# Side-chain changes at the interface between a minibinder and a GIY-YIG nuclease family protein

The target is a GIY-YIG nuclease family protein from Eubacteriales.

Target sequence: MAYIYKIVNKINNKVYIGQTTDTVEKRFQEHIAESLRNRSKNRPLYKAFLKYGIENFYIEAIETLPADTATLQQREIFWIAFYKSFCGDSDS

Starting design, an 87-residue minibinder: ELSELSDRELFAKVASHSPAEGARIRYRYVGKNPEARRIFMDYMGFGMPAEEVAREYGVDERSLRRAFAKIRRETKRVYRRLRRLAQ

Backbone model:
Amino acid sequence: MAYIYKIVNKINNKVYIGQTTDTVEKRFQEHIAESLRNRSKNRPLYKAFLKYGIENFYIEAIETLPADTATLQQREIFWIAFYKSFCGDSDS
Amino acid sequence: ELSELSDRELFAKVASHSPAEGARIRYRYVGKNPEARRIFMDYMGFGMPAEEVAREYGVDERSLRRAFAKIRRETKRVYRRLRRLAQ
């Protein structure tokens, strides 16, 4: 099985959508570890971790589904559109 | 006018109007390739400049920009069709 998850910034309520075949908590710890090892990377989630502090983020699974690539990609886009996570800032 | 929208803004309009069409467009150019999906999302989803995406993933910037230009052309065509159907 696979999951669509959200990572939420509690400071500004911005939502980052992703997918995983691990538990969402394992995925969250992977992101945290990556962000600490790769401080200079330009990945938007990790820049946000640096700016706001990881203690202000949480992860939550929002959909469980079979690990079918096409279906996962469709559902990921759906949730990104639902939360309007395509914006580069708050006014898009 | 569509010509004034960034690639990201245009794709976001299509995906918000019809998530199914947004997903179809992405899958056409990304397929099952996880790295291509990450490249697409950093550029189209999170607004990372093409130059930075190319550098981050070690890919040829010119080839990357050509791919995004093809995506933009298809996205515009799909958006215009969706607008007509909504009338």
């Amino acid at each position: 099985m696979a999951y669509i998850y959200k990572i939420v910034n509690k400071i500004n309520n911005k939502v980052y959508i992703g997918q995983t075949t691990d538990t969402v908590e394992k995925r969250f710890q992977e992101h945290i570890a990556e962000s600490l090892r790769n401080r200079s990377k330009n990945r938007p989630l990790y820049k946000a971790f640096l700016k706001y502090g990881i203690e202000n983020f949480y992860i939550e699974a929002i959909e469980t589904l079979p690990a079918d690539t096409a279906t996962l990609q469709q559902r990921e886009i759906f949730w990104i559109a639902f939360y309007k996570s395509f914006c580069g800032d708050s006014d898009s | 006018e569509l010509s004034e929208l960034s690639d990201r803004e245009l794709f976001a309009k299509v995906a918000s109007h019809s998530p199914a069409e947004g997903a179809r467009i992405r899958y056409r150019y990304v397929g099952k390739n996880p790295e291509a999906r990450r490249i697409f999302m950093d550029y189209m989803g999170f607004g990372m400049p093409a130059e930075e995406v190319a550098r981050e993933y070690g890919v040829d910037e010119r080839s990357l920009r050509r791919a995004f230009a093809k995506i933009r052309r298809e996205t515009k065509r799909v958006y215009r069709r969706l607008r007509r159907l909504a009338q």

The structures and binding outcomes below are all computed, and however plausible they look, none has been measured.

## Binder helices 1 to 3 around target F86, Q73 and E76

The first design carries three mutations: S16 to L in helix 1, A20 to T in helix 2 and R37 to N in helix 3. It is less likely to bind than the starting design, by the model, so the starting design remains the incumbent. S16 and A20 sit at the edge, with only slight contact to the target's A81 and Q74. R37 does more, lying against target Q19 and Q73 and forming a salt bridge with target E76. With the mutations, no interface is predicted with confidence. Asparagine has no charge to offer E76, which may contribute, but the three changes are not separated.

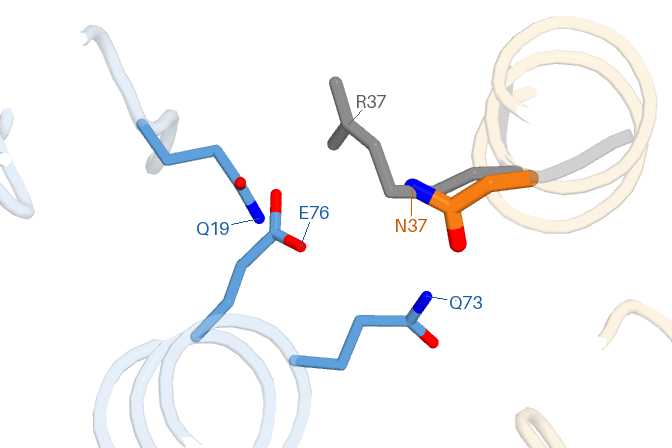
R37 to N at position 37, with the old side chain in gray, the new one in orange and target residues Q19, Q73 and E76 in blue, the variant being laid onto the earlier design's pose. The close-ups each come from a single predicted structure, whose polar contacts are dashed; some don't hold up in repeat predictions, and the text doesn't count them.

The second design makes a single mutation in helix 1, A15 to S. By the model, it too is less likely to bind, and the incumbent stays. A15 rests against the aromatic ring of target F86; with serine there, the model finds no arrangement it trusts. The likely reason is polarity, since serine brings a hydroxyl to a greasy contact that alanine's plain methyl suits.

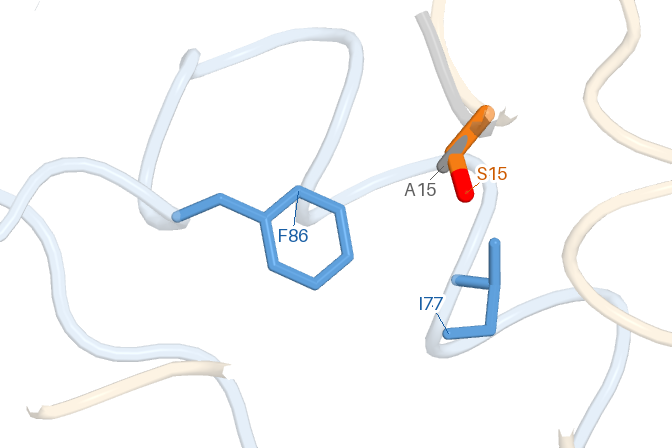
A15 to S at position 15, near target I77 and F86, with the variant laid onto the earlier design's pose.

The third design combines Y27 to R in helix 2, D42 to R in helix 3 and A86 to S in helix 5. The model rates it less likely to bind than the incumbent, which is kept. Y27 lies over target A70 and Q73, D42 forms a salt bridge with target R43, and A86 has no steady contact with the target. The new interface is not confidently placed. Arginine at position 42 would set positive against positive at R43, a plausible source of trouble, though the trio cannot be untangled.

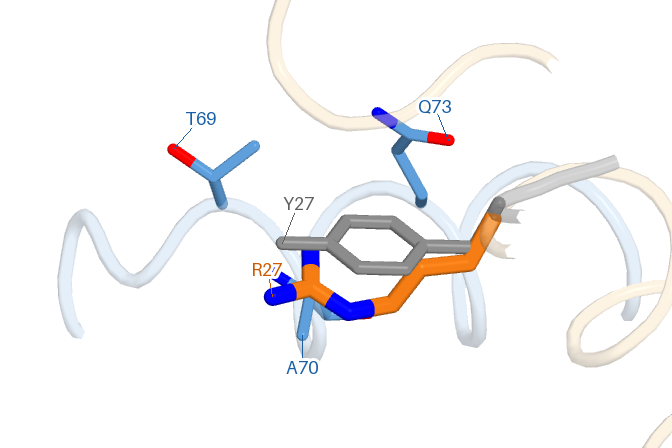
Y27 to R at position 27, near target T69, A70 and Q73, with the variant laid onto the earlier design's pose.

In the fourth design, R26 in helix 2 becomes S. This is again less likely to bind, by the model, and is not carried forward. R26 has several roles: its side chain hydrogen-bonds to the backbone of target Q73, lies along Q73 and I77, and pairs with the negative charge of E76. None of these is confidently retained with S26. Serine is probably too short to cover the same surface, and it carries no charge.

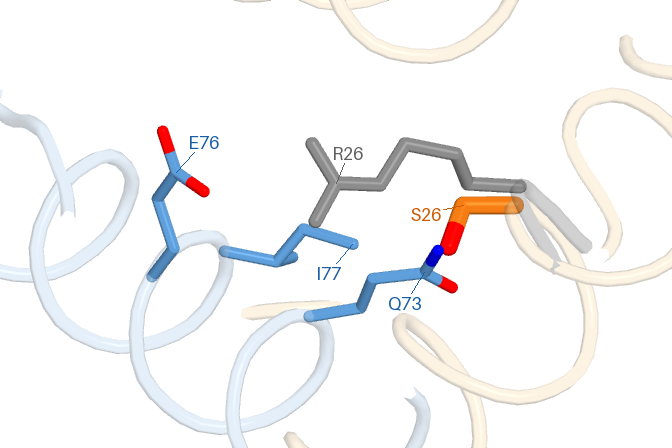
R26 to S at position 26, near target Q73, E76 and I77.

The fifth design returns to position 37 with R to E. It is less likely to bind than the incumbent, by the model, so nothing changes hands. The arginine's salt bridge with target E76 and its contacts with Q19 and Q73 give way to an interface without a confident prediction. As the only mutation, this one is easy to read: glutamate probably repels E76, where arginine attracts it.

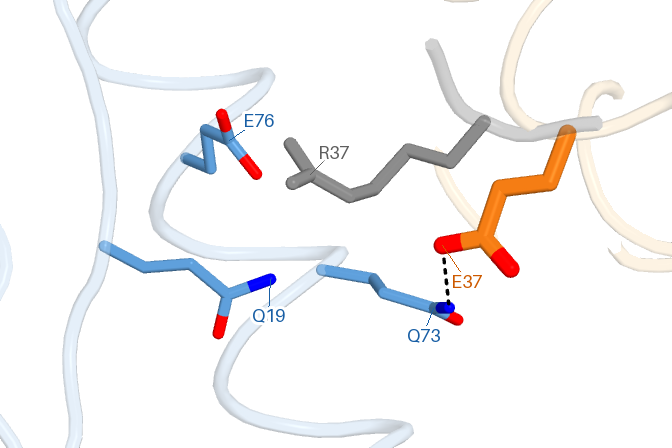
R37 to E at position 37, near target Q19, Q73 and E76.

## Target helix A70 to Q74 and the strand at Y16

The sixth design changes A23 in helix 2 to F. It is more likely to bind, by the model, and becomes the incumbent. The alanine touches target Q74 and I77; the phenylalanine instead covers A70, Q73 and Q74. The gain probably comes from size, as the broad ring buries more of this helical surface than a methyl group can, even with the I77 contact gone.

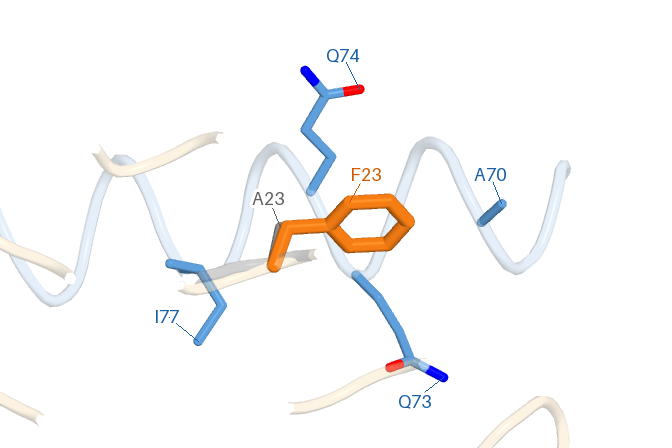
A23 to F at position 23, near target A70, Q73, Q74 and I77.

The seventh design adds S16 to N in helix 1 and F46 to Y in helix 3. The model considers it more likely to bind than the sixth, and it takes over as the incumbent. N16 still has only slight contact, now with target F86 as well as A81. Y46 keeps the phenylalanine's packing against target Y16 and P44, reaches S85, and hydrogen-bonds through its side chain to the backbone of I17. Elsewhere, binder M41 now meets F86. The tyrosine hydroxyl, which phenylalanine lacks, is a reasonable explanation, but the two mutations are not tested apart.

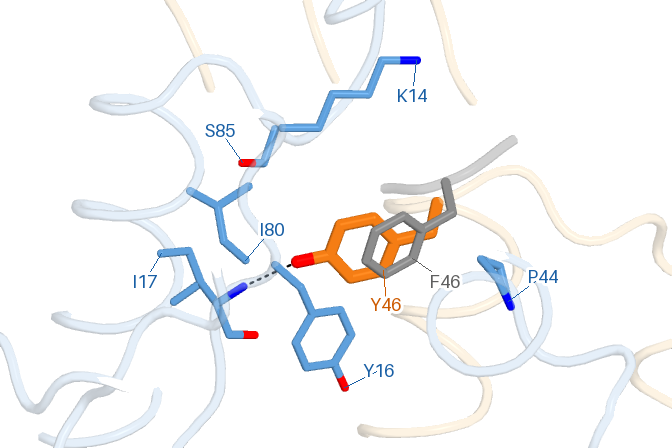
F46 to Y at position 46, near target K14, Y16, I17, P44, I80 and S85.

## The C87 loop, the Q73 to I77 helix and the Y16 strand

The eighth design replaces R8 in helix 1 with S. By the model, it is much less likely to bind, and the incumbent is retained. R8 lies against target C87 in the loop after F86. Once it is serine, no confident interface remains. The short side chain probably cannot span the distance that arginine covers, though one contact seems a thin explanation for so large a fall.

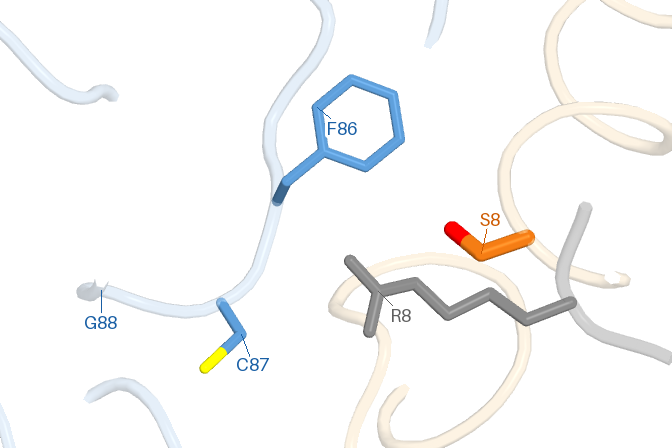
R8 to S at position 8, near target F86, C87 and G88.

Two helix 2 mutations make up the ninth design: F23 to M and R26 to L. It is much less likely to bind than the incumbent, by the model, and is dropped. F23 covers target A70, Q73 and Q74, while R26 hydrogen-bonds to Q73, packs on Q73 and I77, and pairs with E76. Neither replacement is placed with confidence. The pair gives up a ring and a charge together, and the contacts do not show which loss matters.

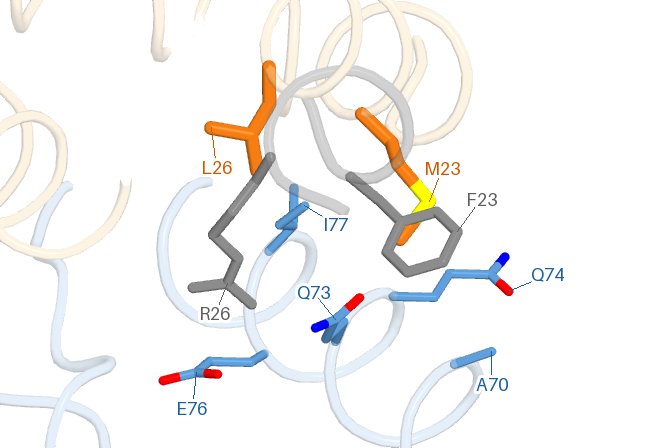
F23 to M and R26 to L at positions 23 and 26, near target A70, Q73, Q74, E76 and I77.

The tenth design brings R37 to T and Y46 to E in helix 3, plus E56 to W in helix 4. The model makes it much less likely to bind, so the incumbent stands. R37 pairs with target E76, and Y46 serves Y16, P44, S85 and the I17 backbone. E56 bonds to target S40, lies on R43 and, through its own backbone, bonds to R39, despite the like charge of target E34 nearby. No confident interface survives. Losing the positive charge at 37 is one likely cost, but blame cannot be divided among the three.

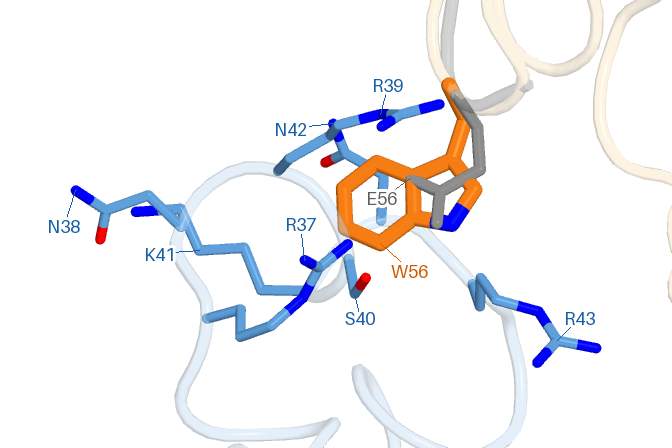
E56 to W at position 56, near target residues R37 to R43, with the variant laid onto the earlier design's pose.

The eleventh design pairs R8 to E with Y46 to F. It is much less likely to bind, by the model, and the incumbent holds. Position 8 loses its arginine contact with target C87, and position 46 loses the hydroxyl that bonds to the I17 backbone; the model is confident of neither new side chain's placement. Because phenylalanine occupies position 46 in the starting design, which has a predicted interface, the reversal of charge at position 8 may weigh more.

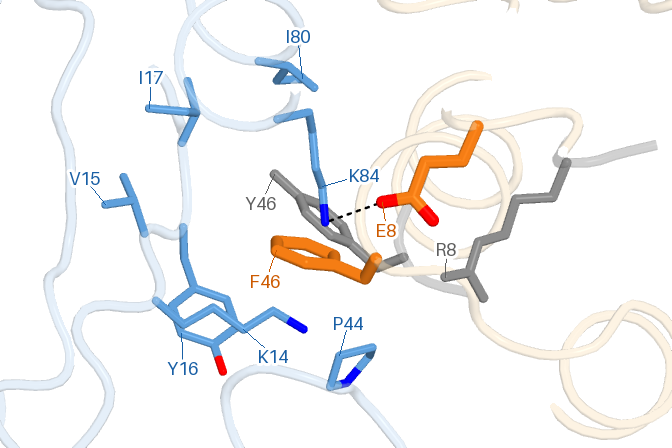
R8 to E and Y46 to F at positions 8 and 46, near target K14, V15, Y16, I17, P44, I80 and K84.

In the twelfth design, A12 becomes I and A15 becomes L in helix 1, while Y27 becomes F in helix 2. This combination is much less likely to bind than the incumbent, by the model, and goes no further. A12 and A15 both rest on target F86, and Y27 lies over A70 and Q73. With all three altered, the predicted interface is no longer dependable. Two larger side chains probably crowd F86, although the Y27 change is not excluded as a cause.

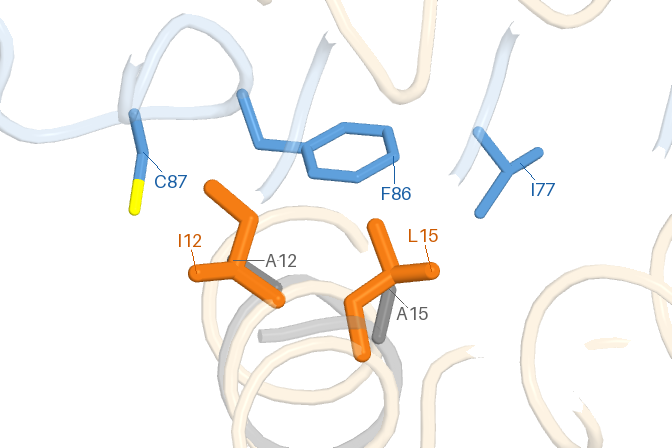
A12 to I and A15 to L at positions 12 and 15, near target I77, F86 and C87, with the variant laid onto the earlier design's pose.

The thirteenth design has Y46 to F in helix 3, with E52 to M and E56 to S in helix 4. By the model, it is much less likely to bind, leaving the incumbent in place. Y46 holds the Y16 and P44 region and the I17 backbone, E52 forms a salt bridge with target K47, and E56 contacts S40 and R43. None of this is confidently kept. The loss of two negative charges beside a positively charged part of the target probably hurts, but no single mutation is isolated.

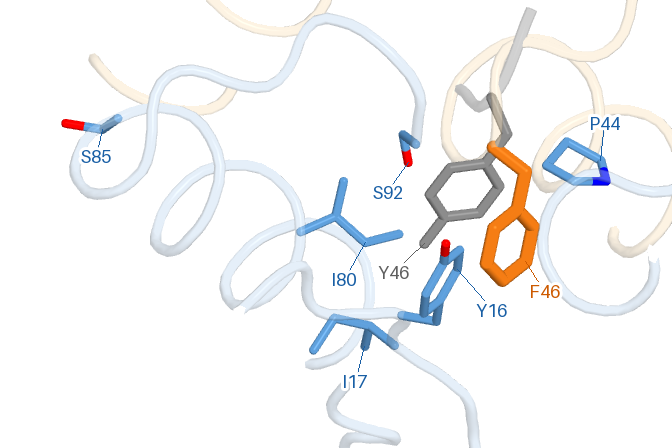
Y46 to F at position 46, near target Y16, I17, P44, I80, S85 and S92.

The fourteenth design makes one mutation, R37 to K. It is less likely to bind than the incumbent, by the model, and is set aside. Here the interface is still predicted: K37 keeps the salt bridge with target E76 and the contact with Q73, but not the one with Q19. Binder R26 also loses its packing on Q73, and M48 its packing on R43. Lysine preserves the charge, yet its slimmer end probably covers less surface.

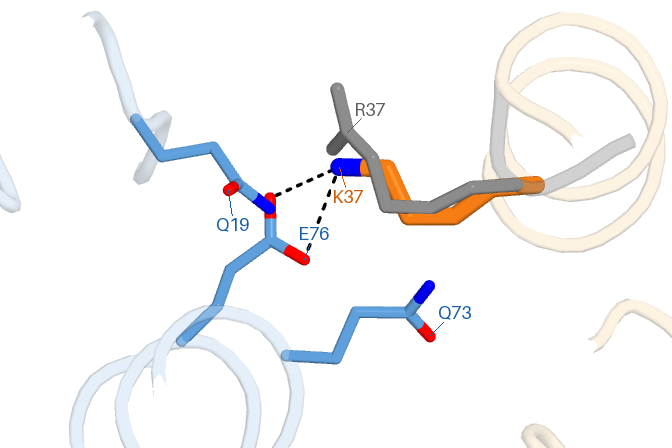
R37 to K at position 37, near target Q19, Q73 and E76.

The fifteenth design combines R8 to M, R26 to I and, in the loop after helix 2, K32 to N. The model finds it much less likely to bind, and the incumbent remains. R8 touches target C87, R26 serves Q73, E76 and I77, and K32 lies against T69. No trustworthy interface replaces these contacts. All three mutations remove a positive charge, a plausible shared weakness, but their separate effects are unknown.

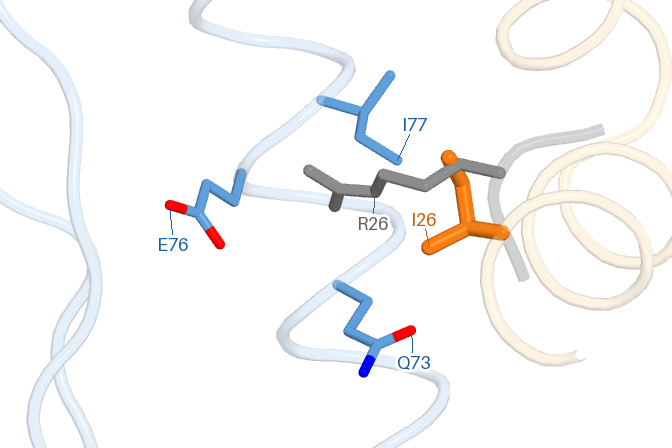
R26 to I at position 26, near target Q73, E76 and I77.

The sixteenth design joins R26 to L in helix 2 with R37 to K and G45 to T in helix 3. It is more likely to bind, by the model, and becomes the incumbent. L26 gives up the arginine's hydrogen bonds and its salt bridge with target E76 but keeps its packing on Q73 and I77. K37 still pairs with E76. T45 packs on I80 and F86, and its backbone hydrogen-bonds with that of C87, where glycine has only slight contact. Around it, binder E9 and A12 reach G88 and N16 bonds to D89, while Y27 loses Q73, M41 loses F86 and Y46 loses S85. The added bulk at position 45 may help, but the gain belongs to the set, especially as R37 to K alone does worse.

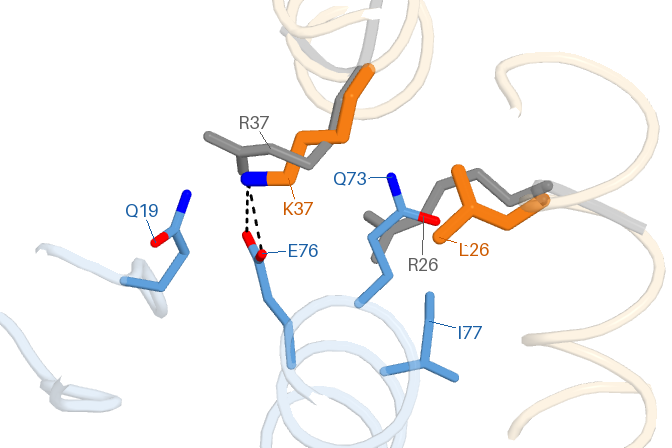
R26 to L and R37 to K at positions 26 and 37, near target Q19, Q73, E76 and I77.

The seventeenth design carries R8 to S and A12 to S in helix 1 and F23 to L in helix 2. It is much less likely to bind, by the model, and does not displace the incumbent. R8 contacts target C87, A12 meets F86 and G88, and F23 covers A70, Q73 and Q74; afterwards, the interface is not confidently predicted. R8 to S has a similarly large cost by itself in the earlier background, so it may account for much of this one.

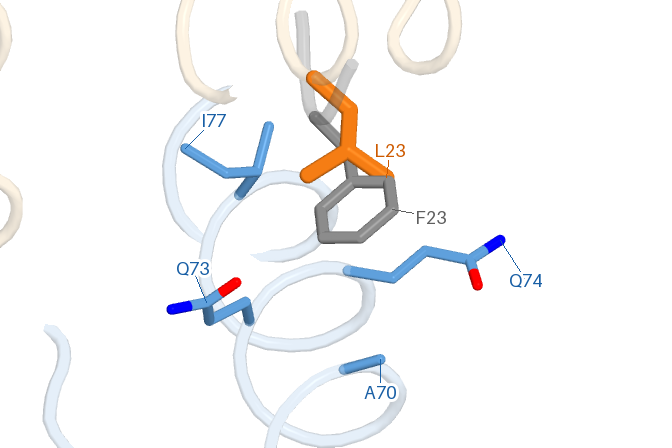
F23 to L at position 23, near target A70, Q73, Q74 and I77.

## The complete interface

The sixteenth design is the best overall, and much more likely to bind than the starting design, by the model. It carries S16 to N, A23 to F, R26 to L, R37 to K, G45 to T and F46 to Y.

Final design: ELSELSDRELFAKVANHSPAEGFRILYRYVGKNPEAKRIFMDYMTYGMPAEEVAREYGVDERSLRRAFAKIRRETKRVYRRLRRLAQ

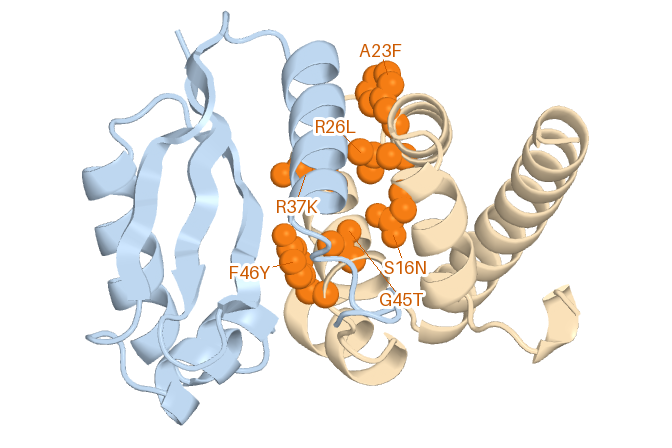
The whole final complex, with the target in pale blue, the binder in pale orange and the side chains that differ from the starting design as orange spheres.

## What this target wants from a binder

The predictions favor a binder that matches greasy surface with greasy side chains and charge with opposite charge. Against target F86, position 15 favors a small, apolar alanine: serine alone does worse, and leucine fails in company. Alanine at 12 looks similar, though its replacements are never tested alone. Position 8 favors arginine near C87, and serine there is costly by itself.

On the target's A70 to I77 helix, position 23 favors phenylalanine over alanine; methionine and leucine appear only in losing combinations. Position 37 needs a positive charge facing E76. Glutamate is to be avoided, and lysine works in the final set although it is weaker than arginine in the earlier one. Position 26 should cover Q73 and I77: serine does not suffice, while leucine succeeds only alongside K37 and T45.

Near Y16 and I17, tyrosine at 46 offers both a ring and a hydroxyl, and threonine at 45 adds contact with I80 and F86, but each arrives with other mutations. Acidic residues at 42, 52 and 56 suit the target's R43 and K47, and the predictions give no reason to remove them, though none is tested singly.